User: The target is the lipid/polyisoprenoid-binding YceI-like domain-containing protein from Pseudomonadota: MSPKLFLILATLTFLVSAQQQPSLGHLNKALLKNYSFVERSLDPTGLKIEESRGEILFNAAGFTVNISTPFKERYEVTQERVTILDIDLNQSRIINLEDVDSIFIKALLNGIDDQSPNYEVSLTQPNILTLRPIDNSSNIDFIFNKEILGAIRYKDNLQIEHSIELTEL

The starting nanobody, numbered sequentially along its chain, is: QVQLVESGGGLVQAGGSLRLSCAASGYTDSISYTGWYRQAPGKERELVAGIFIGSGSTYYADSVKGRFTISRDNAKNTVYLQMNSLKPEDTAVYYCAAKIAMFLGIDYWGQGTQVTVSS

The two are predicted to dock like this:
């Protein structure tokens, strides 16, 4: 009795995981972390006009932005309100969140939902998840280095472009 | 909590000049940017000129470069748009807008002022 040799031909199918392709899950996890940032305002040609530096801190109630330069301010954002504190003058203002027309603020506050009726989410480049509002307001780009959120770019309602560079704390 | 009031609009002959004013009141200390926007009938609103309060940096649309000048009077919390060599194509409602909380992109708008340039 000669033993039959079974040759198993394993086809090595590399499911090349999109290791450089961020997912919505990576984005929503990233929006729960704390960052230091450099924010630059850009004219329509992309030249830097203004710069600010600070921290963004996420928590259960929403998020806090601490501006350290050029002037010290704190923004506290919840589901109900935006509180703006001028630290040098110890003065504050309260804006009802319902009066704020900003998909950017609401995305930071609530995370990104791919079934939202207000925007679409897509990969526009291998490392960029783009939020595109249905109302034709400007896109928000979330820019990744692999799975790590490194920058946010968006155009506000005044057509000023913002480039926010993030460093995890 | 920021109010913006435009003034200085009106009817002017082609080649003439107007100066628009945008007076800010209320919580003006956190205004970081003021811009002028215009909307002609049947057109989208467009950015005409802008000024960043901290740096003093300015922006102009190509259609108005060399003819329009944006400036700020620090003492009066007022931003001006000097419009020279006006053309019928400059006919529009002109709005000023201001940004507070630069990172958040929170903005306020004025009610607008009509500029009409006759040929």
């Amino acid at each position: 009795m000669s033993p039959k040799l079974f040759l198993i031909l394993a086809t090595l199918t590399f499911l090349v995981s999109a290791q450089q392709q961020p997912s919505l899950g990576h984005l929503n996890k990233a929006l729960l972390k704390n960052y230091s940032f450099v924010e630059r305002s850009l004219d329509p040609t992309g030249l830097k006009i203004e710069e600010s530096r600070g921290e963004i801190l996420f928590n259960a109630a929403g998020f806090t932005v601490n501006i350290s330069t050029p002037f010290k301010e704190r923004y506290e954002v919840t589901q109900e309100r935006v509180t703006i504190l001028d630290i040098d003058l110890n003065q504050s203002r309260i804006i009802n969140l319902e009066d704020v027309d900003s998909i950017f603020i609401k995305a930071l506050l609530n995370g990104i939902d791919d079934q939202s009726p207000n925007y679409e989410v897509s990969l526009t480049q291998p490392n960029i998840l783009t939020l595109r509002p249905i109302d034709n307001s400007s896109n928000i780009d979330f820019i990744f280095n692999k799975e790590i959120l490194g920058a946010i770019r968006y155009k506000d309602n005044l057509q000023i472009e913002h480039s926010i560079e993030l460093t995890e704390l | 909590q920021v109010q913006l009031v435009e003034s200085g609009g009106g009817l002017v002959q082609a080649g003439g000049s107007l100066r628009l004013s945008c007076a800010a009141s209320g919580y003006t200390d956190s205004i970081s940017y003021t811009g002028w926007y215009r909307q002609a009938p049947g057109k989208e609103r467009e950015l005409v000129a802008g000024i960043f309060i901290g740096s003093g940096s300015t922006y102009y649309a190509d259609s108005v470069k060399g003819r329009f000048t944006i400036s700020r009077d620090n003492a009066k919390n007022t931003v001006y748009l000097q419009m020279n060599s006006l053309k019928p194509e400059d006919t529009a409602v002109y709005y000023c807008a201001a940004k507070i909380a630069m990172f958040l992109g929170i903005d306020y708008w004025g009610q607008g002022t009509q500029v009409t340039v006759s040929s």

All structures and binding outcomes here are computed, not measured.

The first design combines G54→R in CDR2 with F103→L in CDR3. G54 grazes target E50, while F103 sits against target F37, E39, I56, V65, F104 and I164. Is the pair predicted to be deleterious to binding?

Model: No, it is predicted to be advantageous, and this design becomes the parent. R54 reaches target F71. L103 gives up target I56 and F104 but keeps the other contacts and a backbone hydrogen bond to target Y154. Leucine apparently suffices in this largely hydrophobic site, though neither mutation can be credited separately.

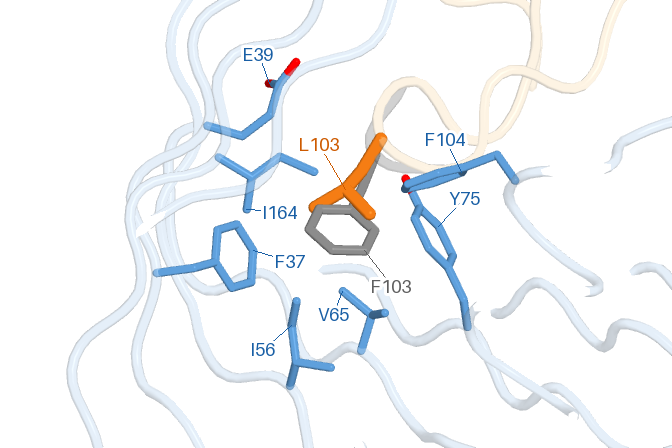
F103→L near target F37, V65 and I164, with the old side chain gray, the new one orange and target residues blue. In every panel, a dashed line is a polar contact in that particular model; the description keeps to bonds found in a majority of the models.

User: In CDR3, D107 rests on target L158 and Y108 brushes target I95. Does the D107→T, Y108→F variant hold onto the target as well in the predictions?

Model: Yes, about as well, so the parent stays. T107 touches target N157 and L158, and F108 remains peripheral. Neither the charge nor the tyrosine hydroxyl seems essential.

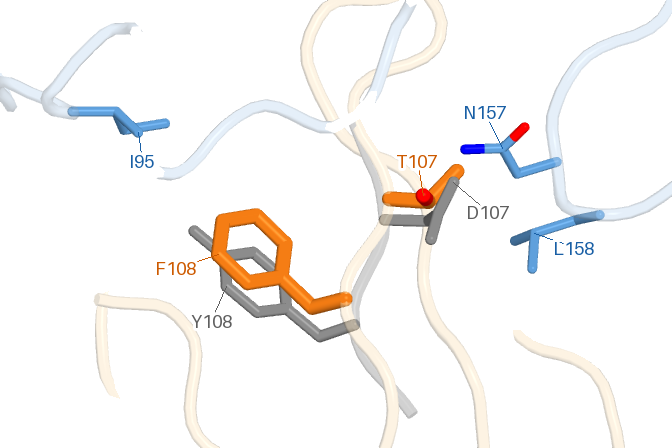
D107→T and Y108→F with target I95, N157 and L158.

User: D29 in CDR1 hardly reaches target Q91, and A97 in CDR3 lies against target L158. Do D29→N and A97→Y reduce predicted affinity?

Model: Yes, it falls sharply, and both are dropped. N29 hydrogen-bonds to target D86 and Y97 still meets target L158, but binder I100 and D107 lose contacts. A bulky ring at the base of CDR3 may displace the loop, although N29 could contribute.

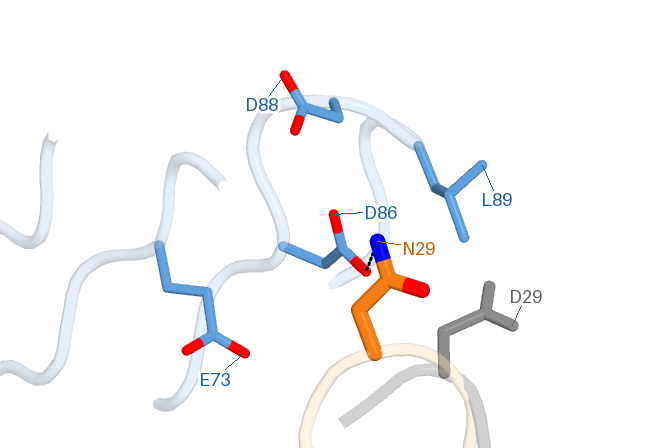
D29→N near target D86 and L89, with the old binder laid onto the new pose.

User: Y59 in CDR2 covers target D43 and P44, and L103 contacts target F37, E39, V65 and I164. Are Y59→K and L103→I deleterious?

Model: No, they are predicted to be neutral, leaving the parent unchanged. K59 only skims the target, while I103 trades target V65 for Y75. Position 103 seems to accept different hydrophobic shapes, and the ring at 59 looks dispensable.

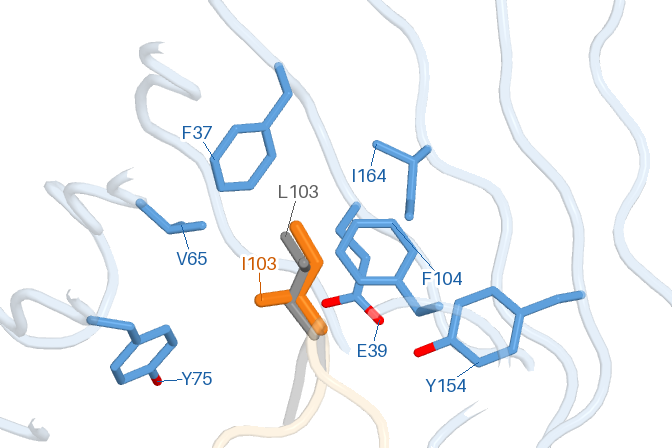
L103→I with target F37, V65, Y75 and I164.

User: F52 in CDR2 leans on target S41, I49 and E50, and Y108 is just within reach of target I95. With F52→D and Y108→F, does the binder hold on as well?

Model: Yes, its modelled hold is about the same, and the parent is retained. D52 has no lasting target contact and F108 stays marginal, so the packing at 52 apparently contributes little in this parent.

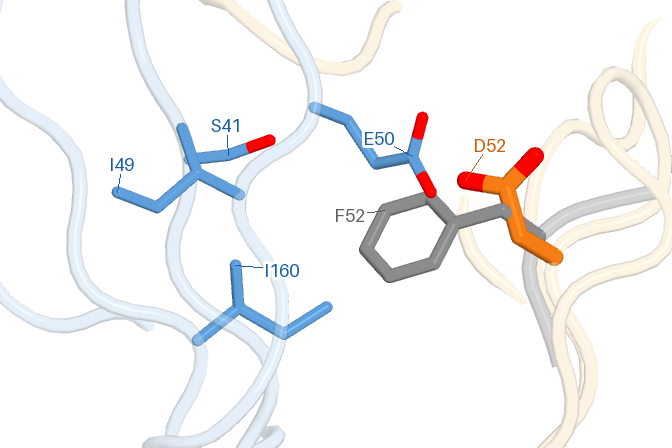
F52→D with target S41, I49 and E50.

User: In CDR3, K99 forms a salt bridge with target D156 and touches target L158, while G105 grazes target Y154. Do K99→L and G105→A reduce affinity?

Model: No, predicted affinity increases, making this the new parent. L99 lies against target D156, L158 and I160, and A105 against target Y154 and D156. Nonpolar packing may outweigh the lost salt bridge, and alanine may stiffen the loop, but their shares are unresolved.

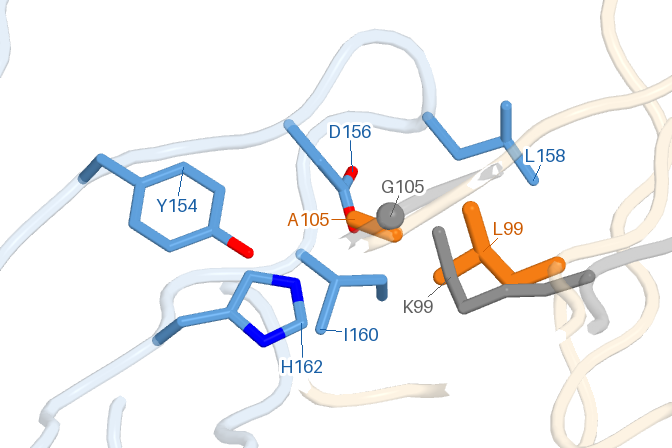
K99→L and G105→A with target Y154, D156, L158 and I160.

User: A105 touches target Y154 and D156, while D107 hydrogen-bonds to target N157 and rests on L158. Are A105→E and D107→L deleterious?

Model: Yes, strongly so in the predictions, and neither is kept. E105 gains a hydrogen bond to the target's N157 backbone, but puts a larger, acidic group beside target D156, which may mean crowding and repulsion. L107 contacts target N157 and L158 without the old hydrogen bond, another possible cost.

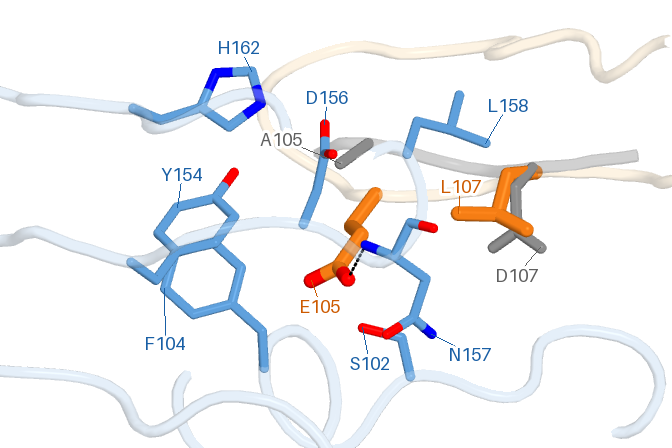
A105→E and D107→L with target Y154, D156, N157 and L158.

User: F52 now contacts target D43, E50 and I160, and A105 adjoins target Y154 and D156. Does the F52→L, A105→L variant hold on as well?

Model: No, it is predicted to hold far less well, so the parent stands. L52 keeps only target E50, L105 additionally reaches target F104, and binder S55 loses its hydrogen bond to target E50. Since an earlier parent tolerates losing F52, excess bulk at 105 is the likelier cause, which would also fit the glutamate result.

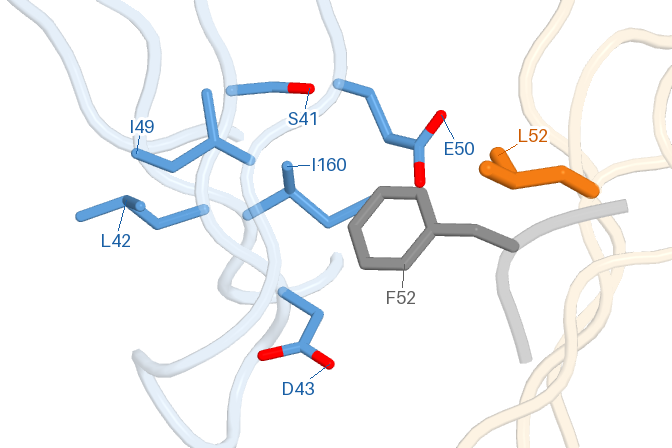
F52→L with target D43, E50 and I160.

User: In CDR3, M102 lies along target S41 and H162, and L104 meets target F63, Y75 and I105. Do M102→T and L104→V reduce affinity?

Model: Yes, computed affinity decreases, and they are set aside. T102 keeps a backbone hydrogen bond to target H162 but loses the packing. V104 touches the same residues as leucine, while binder L99 and I100 lose contacts. Shorter, β-branched side chains may fill this surface less well.

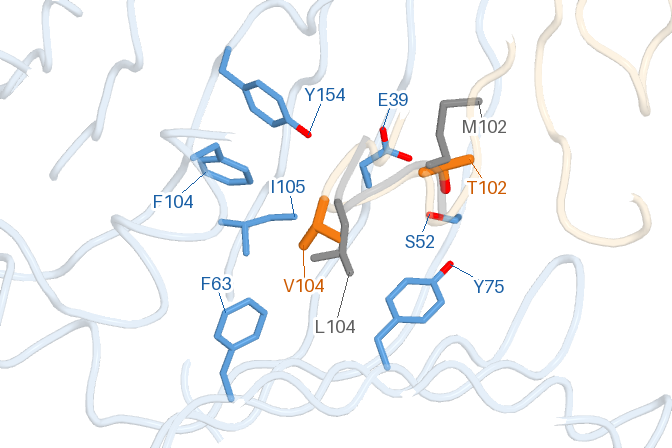
M102→T and L104→V with target E39, F63, Y75 and I105.

User: I106 in CDR3 sits on target I95 and I105, and Y108 brushes target I95. Are I106→F and Y108→N deleterious?

Model: Yes, the predicted loss is large, and the parent remains. F106 adds target V82, I84 and V100, but binder I100 loses target I84, and N108 only skims target R93. The ring may crowd its neighbour despite its extra contacts, or losing the aromatic at 108 may unsettle the loop.

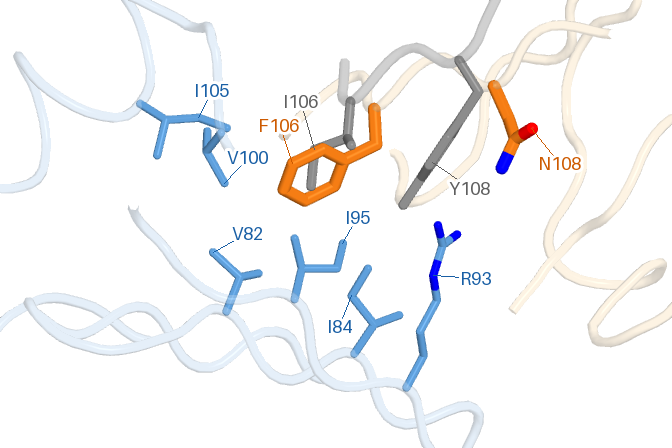
I106→F and Y108→N with target V82, I84, R93, I95 and I105.

User: Neither S30 in CDR1 nor T58 in CDR2 has a persistent target contact. Does the S30→L, T58→A variant hold on as well?

Model: Yes, and it is predicted to hold even better, so it becomes the parent. L30 settles against target I84 and R93, while binder Y27 gains contact with target I95 and a hydrogen bond to the target's I94 backbone. A58 merely grazes target K48. Extended hydrophobic contact from CDR1 is a plausible explanation, though L30 is not isolated.

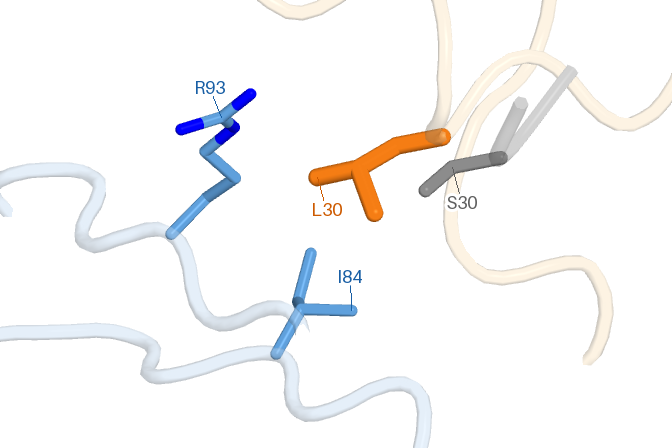
S30→L with target I84 and R93.

User: R54 lies on target F71 and now forms a salt bridge with target D86, while I106 contacts target V82 and I105. Do R54→V and I106→T reduce affinity?

Model: Yes, predicted affinity drops steeply, and neither is carried forward. V54 keeps target F71 without the salt bridge, and T106 scarcely reaches target I105. A small polar residue probably suits that hydrophobic patch poorly, though the lost charge could also matter.

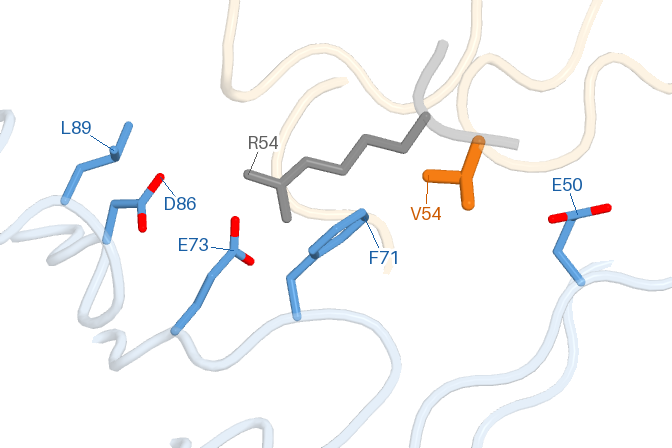
R54→V with target F71, E73 and D86.

User: R54 has those same contacts, and L103 sits among target F37, E39, V65 and I164. Are R54→S and L103→F deleterious?

Model: No, the computed effect is neutral, and the parent is kept. S54 only brushes target F71, while F103 regains target I56 and F104. Unless that packing compensates, the salt bridge is dispensable, which points toward I106→T as the main problem in the previous design.

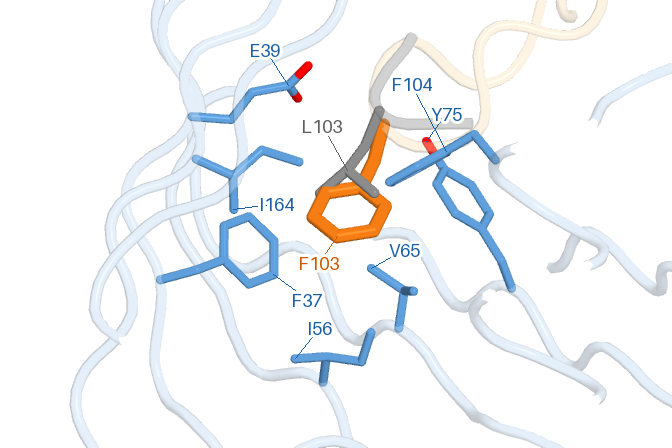
L103→F with target F37, I56, V65, F104 and I164.

User: Y33 in CDR1 contacts target L158 and I160, and A97 also touches target L158. Does the Y33→F, A97→L variant hold on as well?

Model: No, its predicted hold is much weaker, and both are discarded. F33 retains only target I160, while L97 still meets target L158. As with tyrosine at 97, added bulk may not fit, but the missing hydroxyl at 33 could also be responsible.

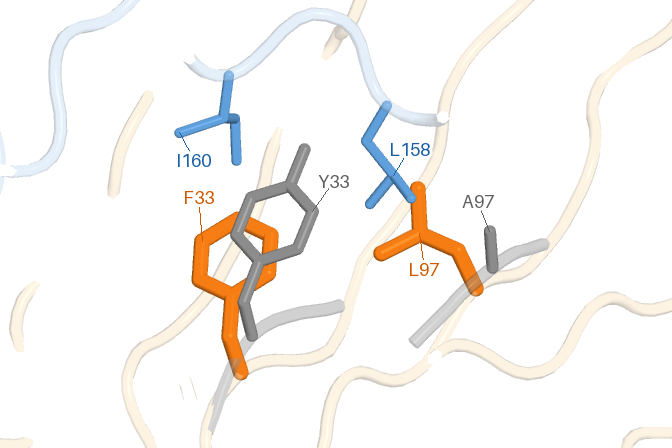
Y33→F and A97→L with target L158 and I160.

User: S55 in CDR2 hydrogen-bonds to target E50, and M102 rests on target S41 and H162. Do S55→T and M102→L reduce affinity?

Model: No, predicted affinity seems steady, so the parent stays. T55 keeps the hydrogen bond and adds packing on target E50, and L102 keeps methionine's contacts. Both probably preserve the chemistry that matters.

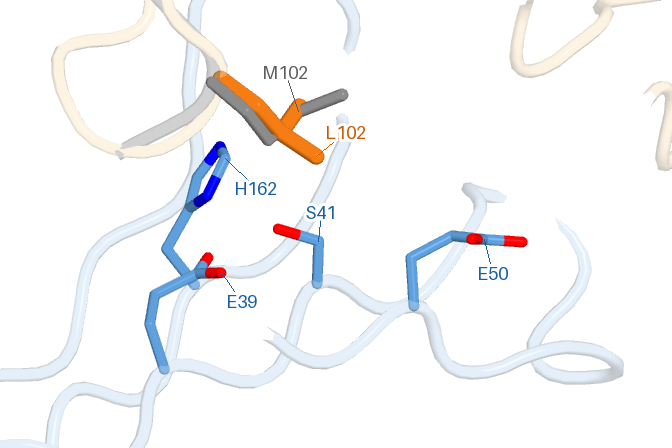
M102→L with target S41 and H162.

User: Which design is best overall, and what does this target want from a binder?

Model: The best carries S30→L, G54→R, T58→A, K99→L, F103→L and G105→A. It is predicted to bind far better than the start, with a confidently modelled interface.

Its sequence is: QVQLVESGGGLVQAGGSLRLSCAASGYTDLISYTGWYRQAPGKERELVAGIFIRSGSAYYADSVKGRFTISRDNAKNTVYLQMNSLKPEDTAVYYCAALIAMLLAIDYWGQGTQVTVSS

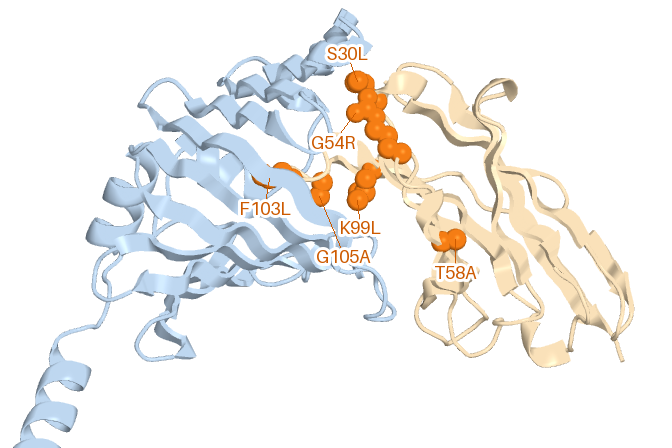
The whole final complex, with the target pale blue, the binder pale orange and side chains that differ from the start as orange spheres.

The predictions favor a hydrophobic CDR3 lying across the target's strands. Binder position 103 accepts leucine, isoleucine or phenylalanine against target F37 and I164. They favor leucine at 104 against target F63 and Y75, isoleucine at 106 against target I105, and methionine or leucine at 102 beside target H162.

Around target L158, they favor keeping binder Y33, framework Y37 and W109, and a small A97, together with L99 and A105 by target D156. At the edges, they favor leucine at 30 against target I84 and R93, and serine or threonine at 55 to hydrogen-bond with target E50. Binder positions 52, 54, 59 and 107 look more tolerant, depending on the replacement.

The predictions disfavor bulk at 97 or 105, a ring or small polar residue at 106, and shortening 102 and 104 together. Because the mutations come in pairs, these single-position preferences remain inferences.